# Side-chain replacements in an antibody Fv against Fretibacterium Veg protein

A glutamate on a helical stretch of the Veg protein from Fretibacterium carries its negative charge into the modelled interface with an antibody Fv. Around it lie a tyrosine and the aliphatic side chains of neighboring strands. All structures here are predicted, and every effect on binding is a computed judgment of the modelled interface, not a measurement.

Target sequence: MPRTLTSIKAEIFSYKGQLVRCRTSKGRNRTEETEGILLDVYPKLFTLYDESRASTVSFSYAEILTREVELEIVSRV

Starting Fv: VH: EVQLVESGGGLVQPGRSLKLSCLASGSNFDYFLQKWIRQAPGKGLEWVASIFNPDISIYYADTVKGRFTISRDNARNTLYLQMTSLRSEDTALYYCAARDLRLTNRAFEFWGPGTVVTVSS VL: EIVLTQSPTTMAASPGEKVTLNCLASSSVSNITWYQQKSGASPKLWIYGTSNLASGVPNRFSGSGSGTSYSLAISSMEAEDVATYYCLHYRFLRQLTFGAGTKLELK

Modelled complex:
């Protein structure tokens, strides 16, 4: 089940307006996590809006493809 | 410039229902993250509900879940809070608040003056 | 559930005095937001992301902290700073938790 940039972009587009979580692998065995509303989808990147910081964070589809960034929908209970 | 005006508050008996409205002017709703926040007399602030995408991004405080419904009508620039099974502890000044998510790197948040809900026998 | 404890409950300060208001979280949080509310008025977003001043907030205000301990500081008290200050923790749209507030008065 190989993923492509095209299939990743289509999946991300289907998540517009949803609360998502992105985990980024940093050097030194550090993981950084961002939760936000998936706001905009651009040709090579998408954005999350982080309300607590009043700012957006960008992630590329390539980062998802290489698994440098892992994205999940924040399940709501 | 965005202005928010709440309405629909009043005095009601416990167990009854009330619907609040918040009319926005000066911008469209498409990228608004909106909330209802309440303040009981002489008390602090309490979050009630949030909405961004009416179909999928709706959240409630545990104290109101199952009794209150947040919704909005983008064509009328109006946010709603349908309150049912009202209790005395729901007595408060109800504020609507909004943030335009297109305005980044500078937090700017709009609040209405609030509408009073009193739940009393 | 995160509980935010603000201290002191009430504080008085003279003009020009340094002021520090505290917000203690029951467990570690990533950042704290502050609201200012003047008597008879709607709350205003004051500090977000722990240390960023919202639009229109005077530079005499600052925010700091990490983990469980956060603060709002005023380097030189002015009469217009009289208000109640609330700290807030976001879990985005899902949960917002306010502290009970600190009422700041002019001495």
């Amino acid at each position: 089940m190989p993923r492509t940039l095209t299939s990743i972009k289509a999946e991300i587009f289907s998540y517009k307006g949803q609360l998502v979580r992105c985990r980024t692998s940093k050097g030194r065995n550090r993981t950084e996590e961002t939760e936000g509303i998936l706001l905009d989808v651009y040709p090579k990147l998408f954005t999350l809006y982080d309300e607590s910081r009043a700012s957006t964070v960008s992630f590329s589809y390539a980062e998802i493809l290489t698994r440098e960034v892992e994205l999940e929908i924040v399940s709501r209970v | 410039e965005v202005q928010l005006v709440e309405s629909g508050g009043g005095l009601v008996q416990p167990g009854r229902s009330l619907k609040l409205s918040c009319l926005a002017s000066g911008s469209n709703f498409d990228y608004f993250l909106q909330k209802w926040i309440r303040q009981a007399p002489g008390k602090g602030l309490e979050w009630v509900a949030s909405i961004f995408n009416p179909d999928i991004s709706i959240y409630y405080a545990d104290t109101v879940k199952g009794r209150f419904t947040i919704s909005r009508d983008n064509a009328r620039n109006t946010l709603y809070l349908q309150m049912t099974s009202l209790r005395s502890e729901d007595t408060a000044l109800y504020y609507c608040a909004a943030r335009d998510l297109r305005l980044t790197n500078r937090a700017f948040e709009f609040w209405g003056p609030g509408t009073v809900v009193t739940v009393s026998s | 559930e995160i509980v935010l404890t603000q201290s002191p409950t009430t504080m008085a300060a003279s003009p020009g005095e340094k002021v520090t208001l505290n917000c203690l979280a029951s467990s570690s949080v990533s950042n704290i937001t502050w609201y200012q509310q003047k008597s008879g008025a709607s709350p205003k977003l004051w500090i977000y992301g722990t240390s960023n001043l919202a639009s229109g907030v005077p530079n005499r205000f600052s925010g700091s902290g990490s983990g469980t301990s956060y603060s709002l500081a005023i380097s030189s008290m002015e009469a217009e700073d009289v208000a109640t200050y609330y700290c807030l923790h976001y879990r985005f749209l899902r949960q917002l938790t306010f502290g009970a507030g600190t009422k700041l008065e002019l001495k």

Numbering runs sequentially along each chain, not by an antibody scheme. Binder residues are marked heavy or light. The glutamate is target E51, and each variant is made from and compared with the running best, initially the starting Fv.

## Light R94I

Light R94, in CDR-L3, forms a salt bridge with target E35 and lies against L19 and V74, close to the like-charged R21. Replacement with isoleucine is expected to reduce affinity. I94 reaches only target L19, and heavy R99 loses its hydrogen bond to target Y49. The salt bridge and long reach probably outweigh any repulsion from R21.

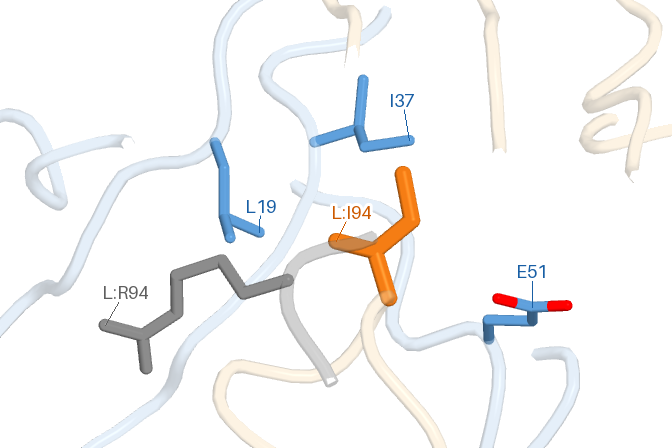
Light R94I near target L19, I37 and E51, with the old binder laid onto the new pose (old side chain gray, new orange, target residues blue). The close-ups each come from a single predicted structure, whose polar contacts are dashed; the discussion ignores those that don't recur across predictions.

## Heavy F52I

The ring of heavy F52, in CDR-H2, covers target G17 and I37. With isoleucine here, predicted affinity falls sharply. The variant cannot be placed reliably, so its contacts are unknown. A flat ring plausibly fits the surface over a glycine better than a branched chain does.

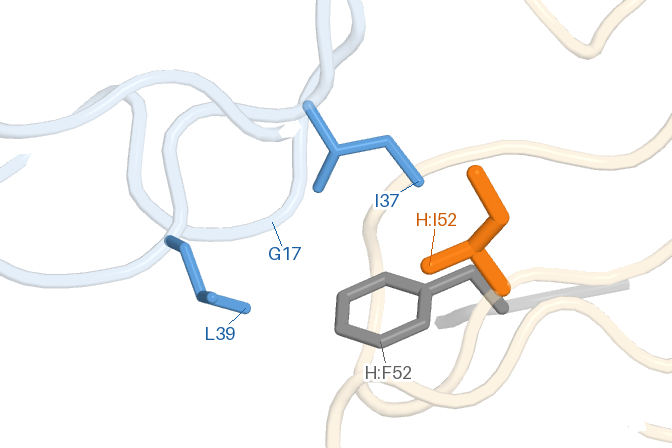
Heavy F52I near target G17, I37 and L39, with the variant laid onto the earlier design's pose.

## Heavy Y59R/light Y48R

Heavy Y59, in CDR-H2, rests against target L19 and R76, while light Y48, in the framework, meets target R53 and A54. Two arginines in their place are expected to reduce affinity greatly. R59 only grazes L19, R48 keeps just A54, and light F92 leaves target E35. Each replacement puts positive charge where a ring lay against a target arginine, so either could be responsible.

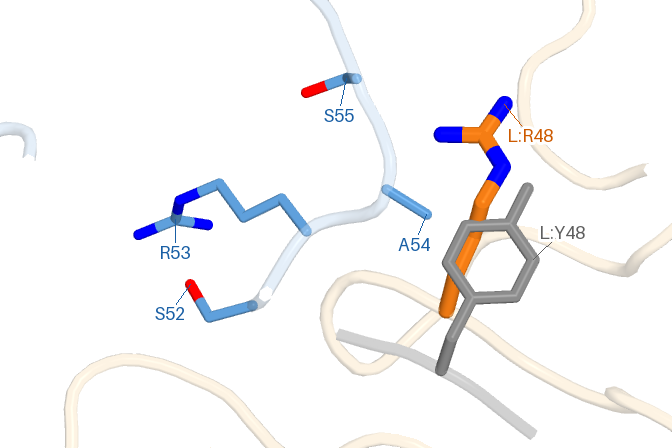
Light Y48R with target S52, R53, A54 and S55.

## Heavy R99V/light Y90H

Heavy R99, in CDR-H3, lies along target Y49 and hydrogen-bonds to it and to the E51 backbone. Light Y90, in CDR-L3, touches target E51 and S52. Lower affinity is expected for this pair. H90 preserves the tyrosine's contacts, but V99 makes no lasting contact, and light N31 and R94 also lose interactions. The missing arginine is the likelier cause, though this variant cannot separate the two.

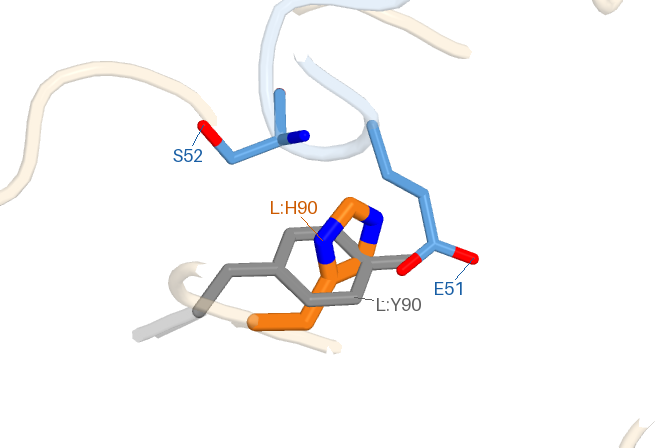
Light Y90H with target E51 and S52.

## Heavy Y31V/R99L

Heavy Y31, in CDR-H1, touches target L39 and hydrogen-bonds to D40; heavy R99 bonds to target Y49 and E51. Making both aliphatic is expected to cause a large loss of affinity. No dependable complex emerges. Neither new side chain can form hydrogen bonds, which may explain the loss without showing which position matters more.

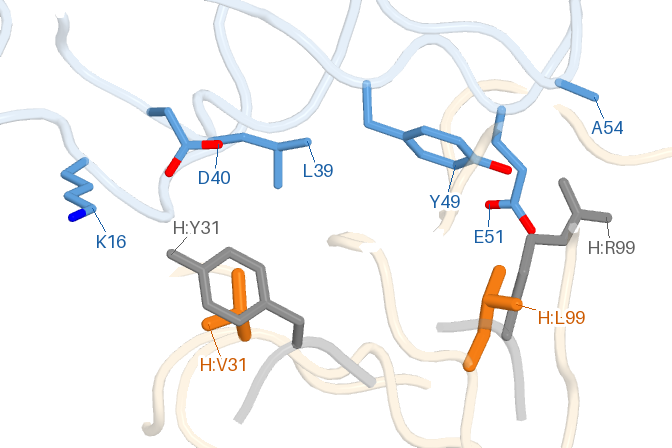
Heavy Y31V and R99L with target K16, L39, D40, Y49, E51 and A54.

## Light L93I

Light L93, in CDR-L3, contacts target I37. Its isomer isoleucine is expected to enhance affinity, and this variant becomes the running best. I93 meets target L19 instead. Heavy Y59 trades target R76 for contact and a hydrogen bond with S75, and heavy R106 settles against target Y49. Branching nearer the backbone may seat the loop better on this nonpolar patch.

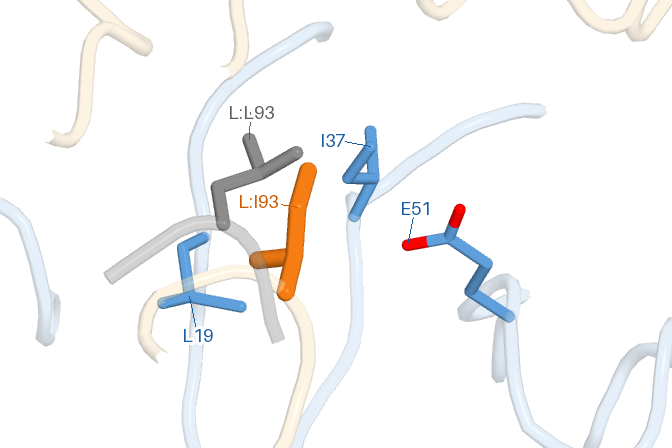
Light L93I with target L19, I37 and E51.

## Heavy I56T

Heavy I56, in CDR-H2, leans on target Q18. Threonine at this position is expected to reduce affinity. T56 retains Q18 and adds a hydrogen bond to the target G17 backbone, but heavy Y59 parts from target S75 and heavy R106 from target Y49. The added bond apparently does not repay the loss of nonpolar surface and these other contacts.

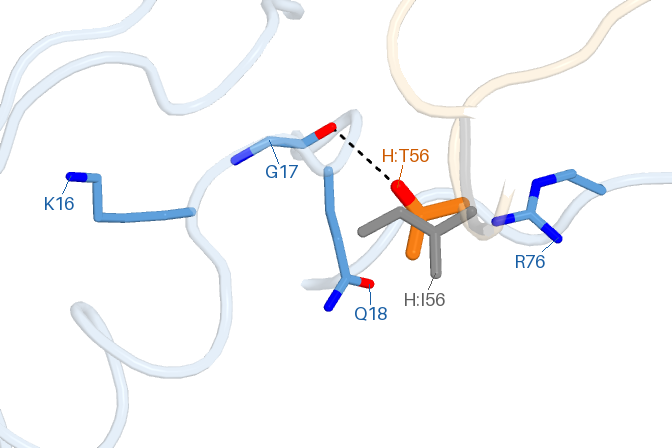
Heavy I56T with target K16, G17, Q18 and R76.

## Heavy I56T/light L96F

The same replacement beside target Q18 now accompanies one at light L96, a CDR-L3 residue with no persistent target contact. Predicted affinity again drops below that of the running best. F96 also stays off the target, T56 sits against target G17, and the pose shifts. Heavy R99 gains a salt bridge to target E51, while heavy K35 loses its own and heavy L33 withdraws from E51. The larger residue may disturb the Fv internally, and it does not rescue I56T.

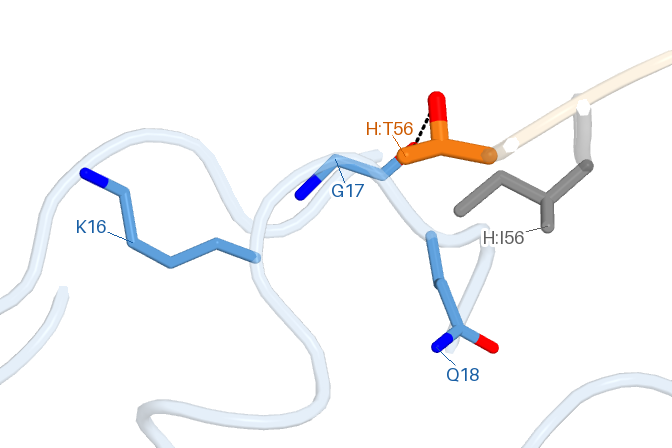
Heavy I56T with target K16, G17 and Q18.

## Light N31V

Light N31, in CDR-L1, hydrogen-bonds to target S52. Valine is expected to leave affinity essentially unchanged, and the running best stands. V31 lies against target S52 and R53, so close packing seems to compensate for the lost bond.

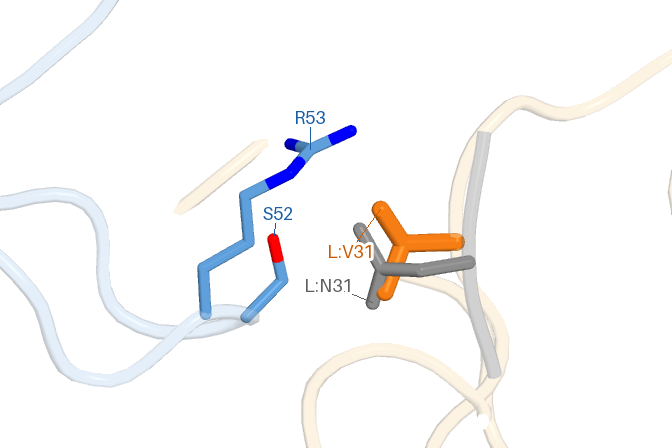
Light N31V with target S52 and R53.

## Light Y48W

Light Y48 spans target R53 and A54. A steep reduction in affinity is expected when it becomes tryptophan. W48 touches only A54. The backbone of heavy D55 and I56 gains bonds to target R76, but heavy R99 releases the target E51 backbone and heavy Y59 leaves target S75. Arginine here also lost R53, suggesting that tyrosine's particular shape matters more than aromaticity or size alone.

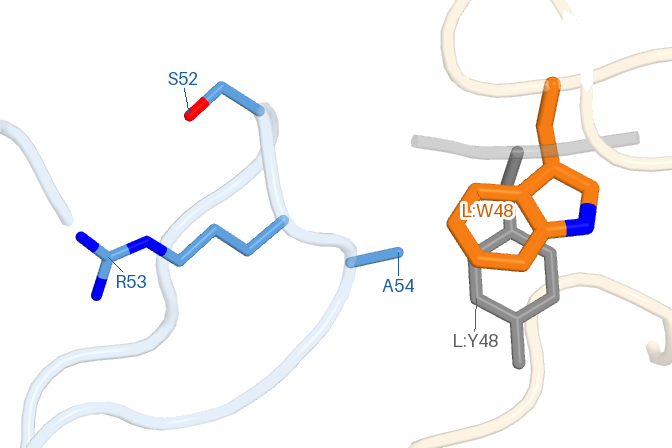
Light Y48W with target S52, R53 and A54.

## Heavy Y59I/light S30N

Heavy Y59 now contacts target L19 and S75, hydrogen-bonding to the latter, whereas light S30, in CDR-L1, merely brushes target R53. Together the replacements are expected to reduce affinity severely. The binding geometry becomes uncertain. Removal of the tyrosine is the more plausible cause, but Y59 is never replaced alone.

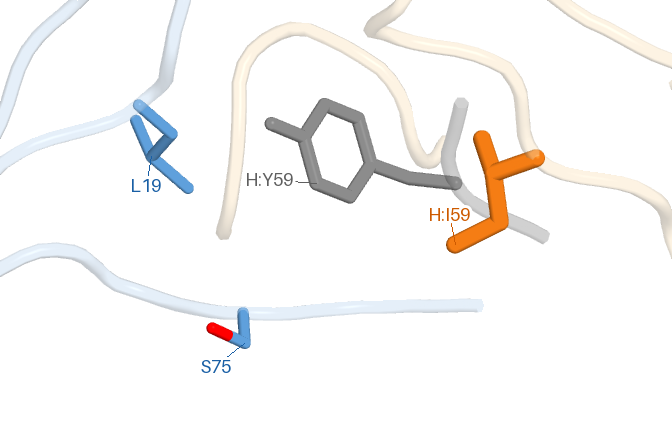
Heavy Y59I with target L19 and S75.

## Heavy L101I

Heavy L101, in CDR-H3, sits against target L39 and Y49. This exchange of isomers is expected to reduce affinity. I101 keeps both partners and adds target I37, and heavy T104 reaches target S55. However, the heavy Y59 and R106 contacts with target S75 and Y49 disappear. The altered branching may nudge the loop, so a locally fuller fit carries a cost elsewhere.

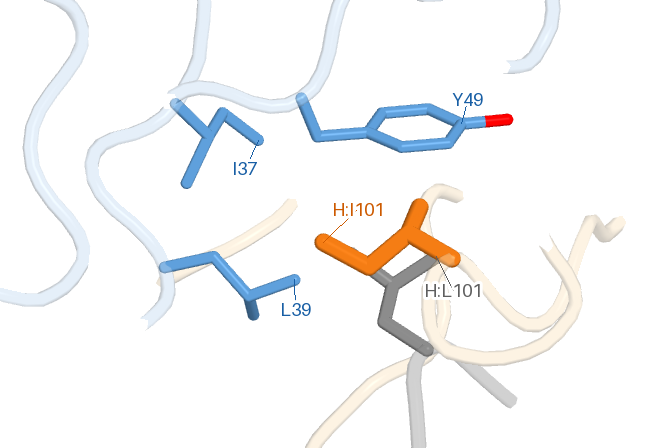
Heavy L101I with target I37, L39 and Y49.

## Heavy R99V

Heavy R99, hydrogen-bonded to target Y49 and the E51 backbone, is now replaced alone. Affinity is expected to fall substantially. V99 scarcely reaches Y49, light N31 loses its bond to target S52, and light R91 approaches the like-charged target R21. A long hydrogen-bond donor appears necessary here, consistent with both earlier aliphatic replacements.

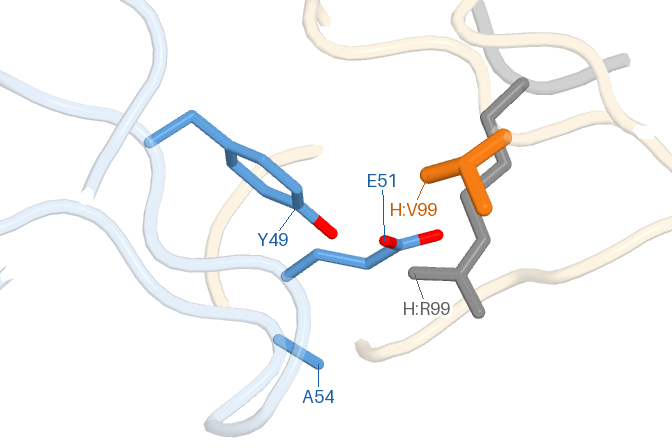
Heavy R99V with target Y49, E51 and A54.

## Heavy K35N

Heavy K35, in CDR-H1, forms a salt bridge with target E51. Asparagine is expected to reduce affinity drastically, and no trustworthy arrangement of the complex is found. The shorter, neutral side chain presumably cannot compensate the glutamate's charge, which lies near the equally negative heavy E109.

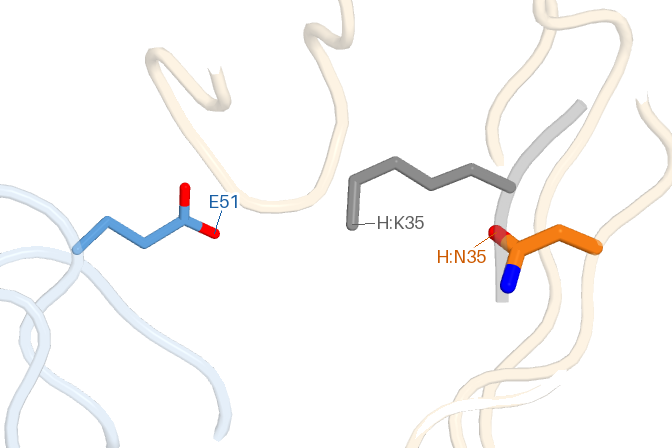
Heavy K35N with target E51.

## Heavy L101I/light T33V

Heavy L101, against target L39 and Y49, is replaced along with light T33, a CDR-L1 residue in marginal contact with target S52. The combination is expected to lower affinity. V33 rests on S52, I101 again adds target I37, and light S30 and N31 engage target R53. The same heavy Y59 and R106 contacts vanish as with L101I alone, suggesting that valine does not offset that disturbance.

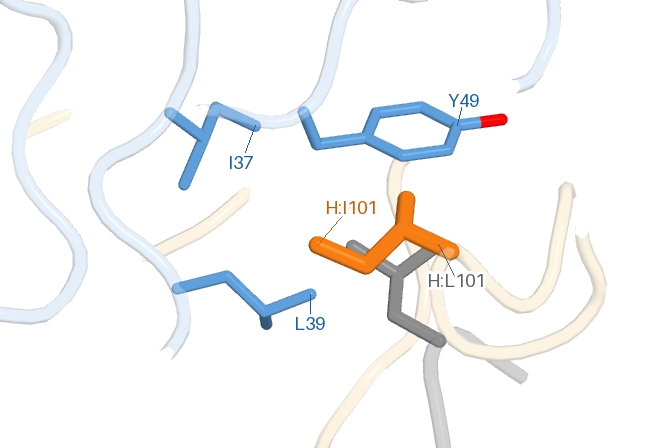
Heavy L101I with target I37, L39 and Y49.

## Heavy I56Q

Heavy I56, against target Q18, now becomes a longer polar residue. A reduction in affinity is expected. Q56 still touches Q18, but heavy Y59 loses its bond to target S75 and heavy R106 leaves target Y49. As with threonine, the local contacts explain little, though both results suggest a preference for a nonpolar side chain.

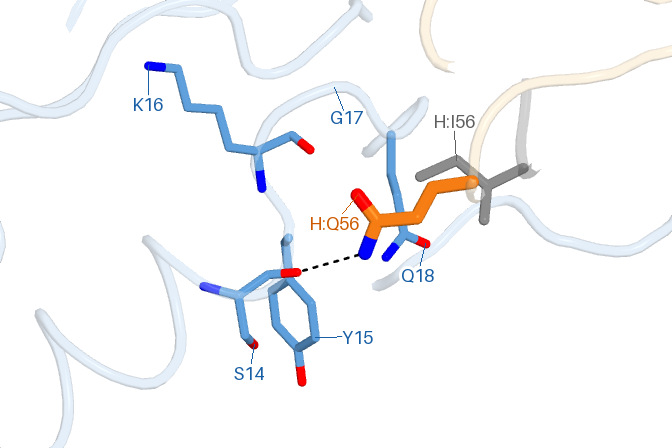
Heavy I56Q with target S14, Y15, K16, G17 and Q18.

## Heavy R102Y/light F92S

Heavy R102, in CDR-H3, has no stable target contact, and light F92, in CDR-L3, lies against target E35. The paired replacements are expected to enhance affinity and are carried forward. S92 keeps that contact and adds a hydrogen bond to E35, while Y102 stays off the target. Heavy R99 gains a salt bridge to target E51 and the heavy D55 backbone bonds to target R76, although heavy Y59 leaves target S75. A hydroxyl plausibly suits a carboxylate better than a phenyl ring does, but neither replacement is tested alone.

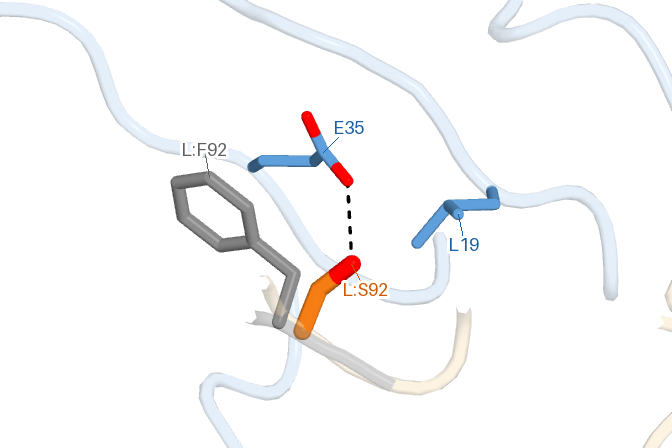
Light F92S with target L19 and E35.

## The resulting Fv

The overall best combines light F92S/L93I with heavy R102Y. It is expected to bind more tightly than the starting Fv, and its interface is predicted with moderate confidence.

Final Fv: VH: EVQLVESGGGLVQPGRSLKLSCLASGSNFDYFLQKWIRQAPGKGLEWVASIFNPDISIYYADTVKGRFTISRDNARNTLYLQMTSLRSEDTALYYCAARDLYLTNRAFEFWGPGTVVTVSS VL: EIVLTQSPTTMAASPGEKVTLNCLASSSVSNITWYQQKSGASPKLWIYGTSNLASGVPNRFSGSGSGTSYSLAISSMEAEDVATYYCLHYRSIRQLTFGAGTKLELK

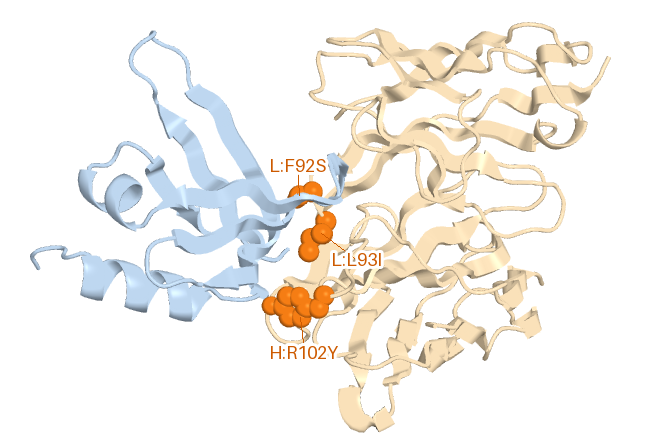
The final complex, with the target pale blue, the binder pale orange and side chains that differ from the start as orange spheres.

## What the target asks of a binder

The predictions favor long, positive side chains around target E51 and Y49: lysine at heavy 35 and arginine at heavy 99. At target E35 they favor arginine at light 94, possibly aided by a small hydrogen-bond donor at light 92.

The strand surface formed by target G17, Q18, L19, I37 and L39 favors nonpolar residues of specific shape: phenylalanine at heavy 52, isoleucine at heavy 56 and light 93, and leucine at heavy 101. Tyrosine is preferred at light 48, against target R53 and A54, and probably at heavy 59. Light 31 accepts either asparagine or valine.

The predictions argue against removing the charged partners of E51 and E35, reshaping those aromatic side chains, or making heavy 56 polar. They also caution against judging a replacement by its own contacts, since a local gain often comes with losses elsewhere in the interface.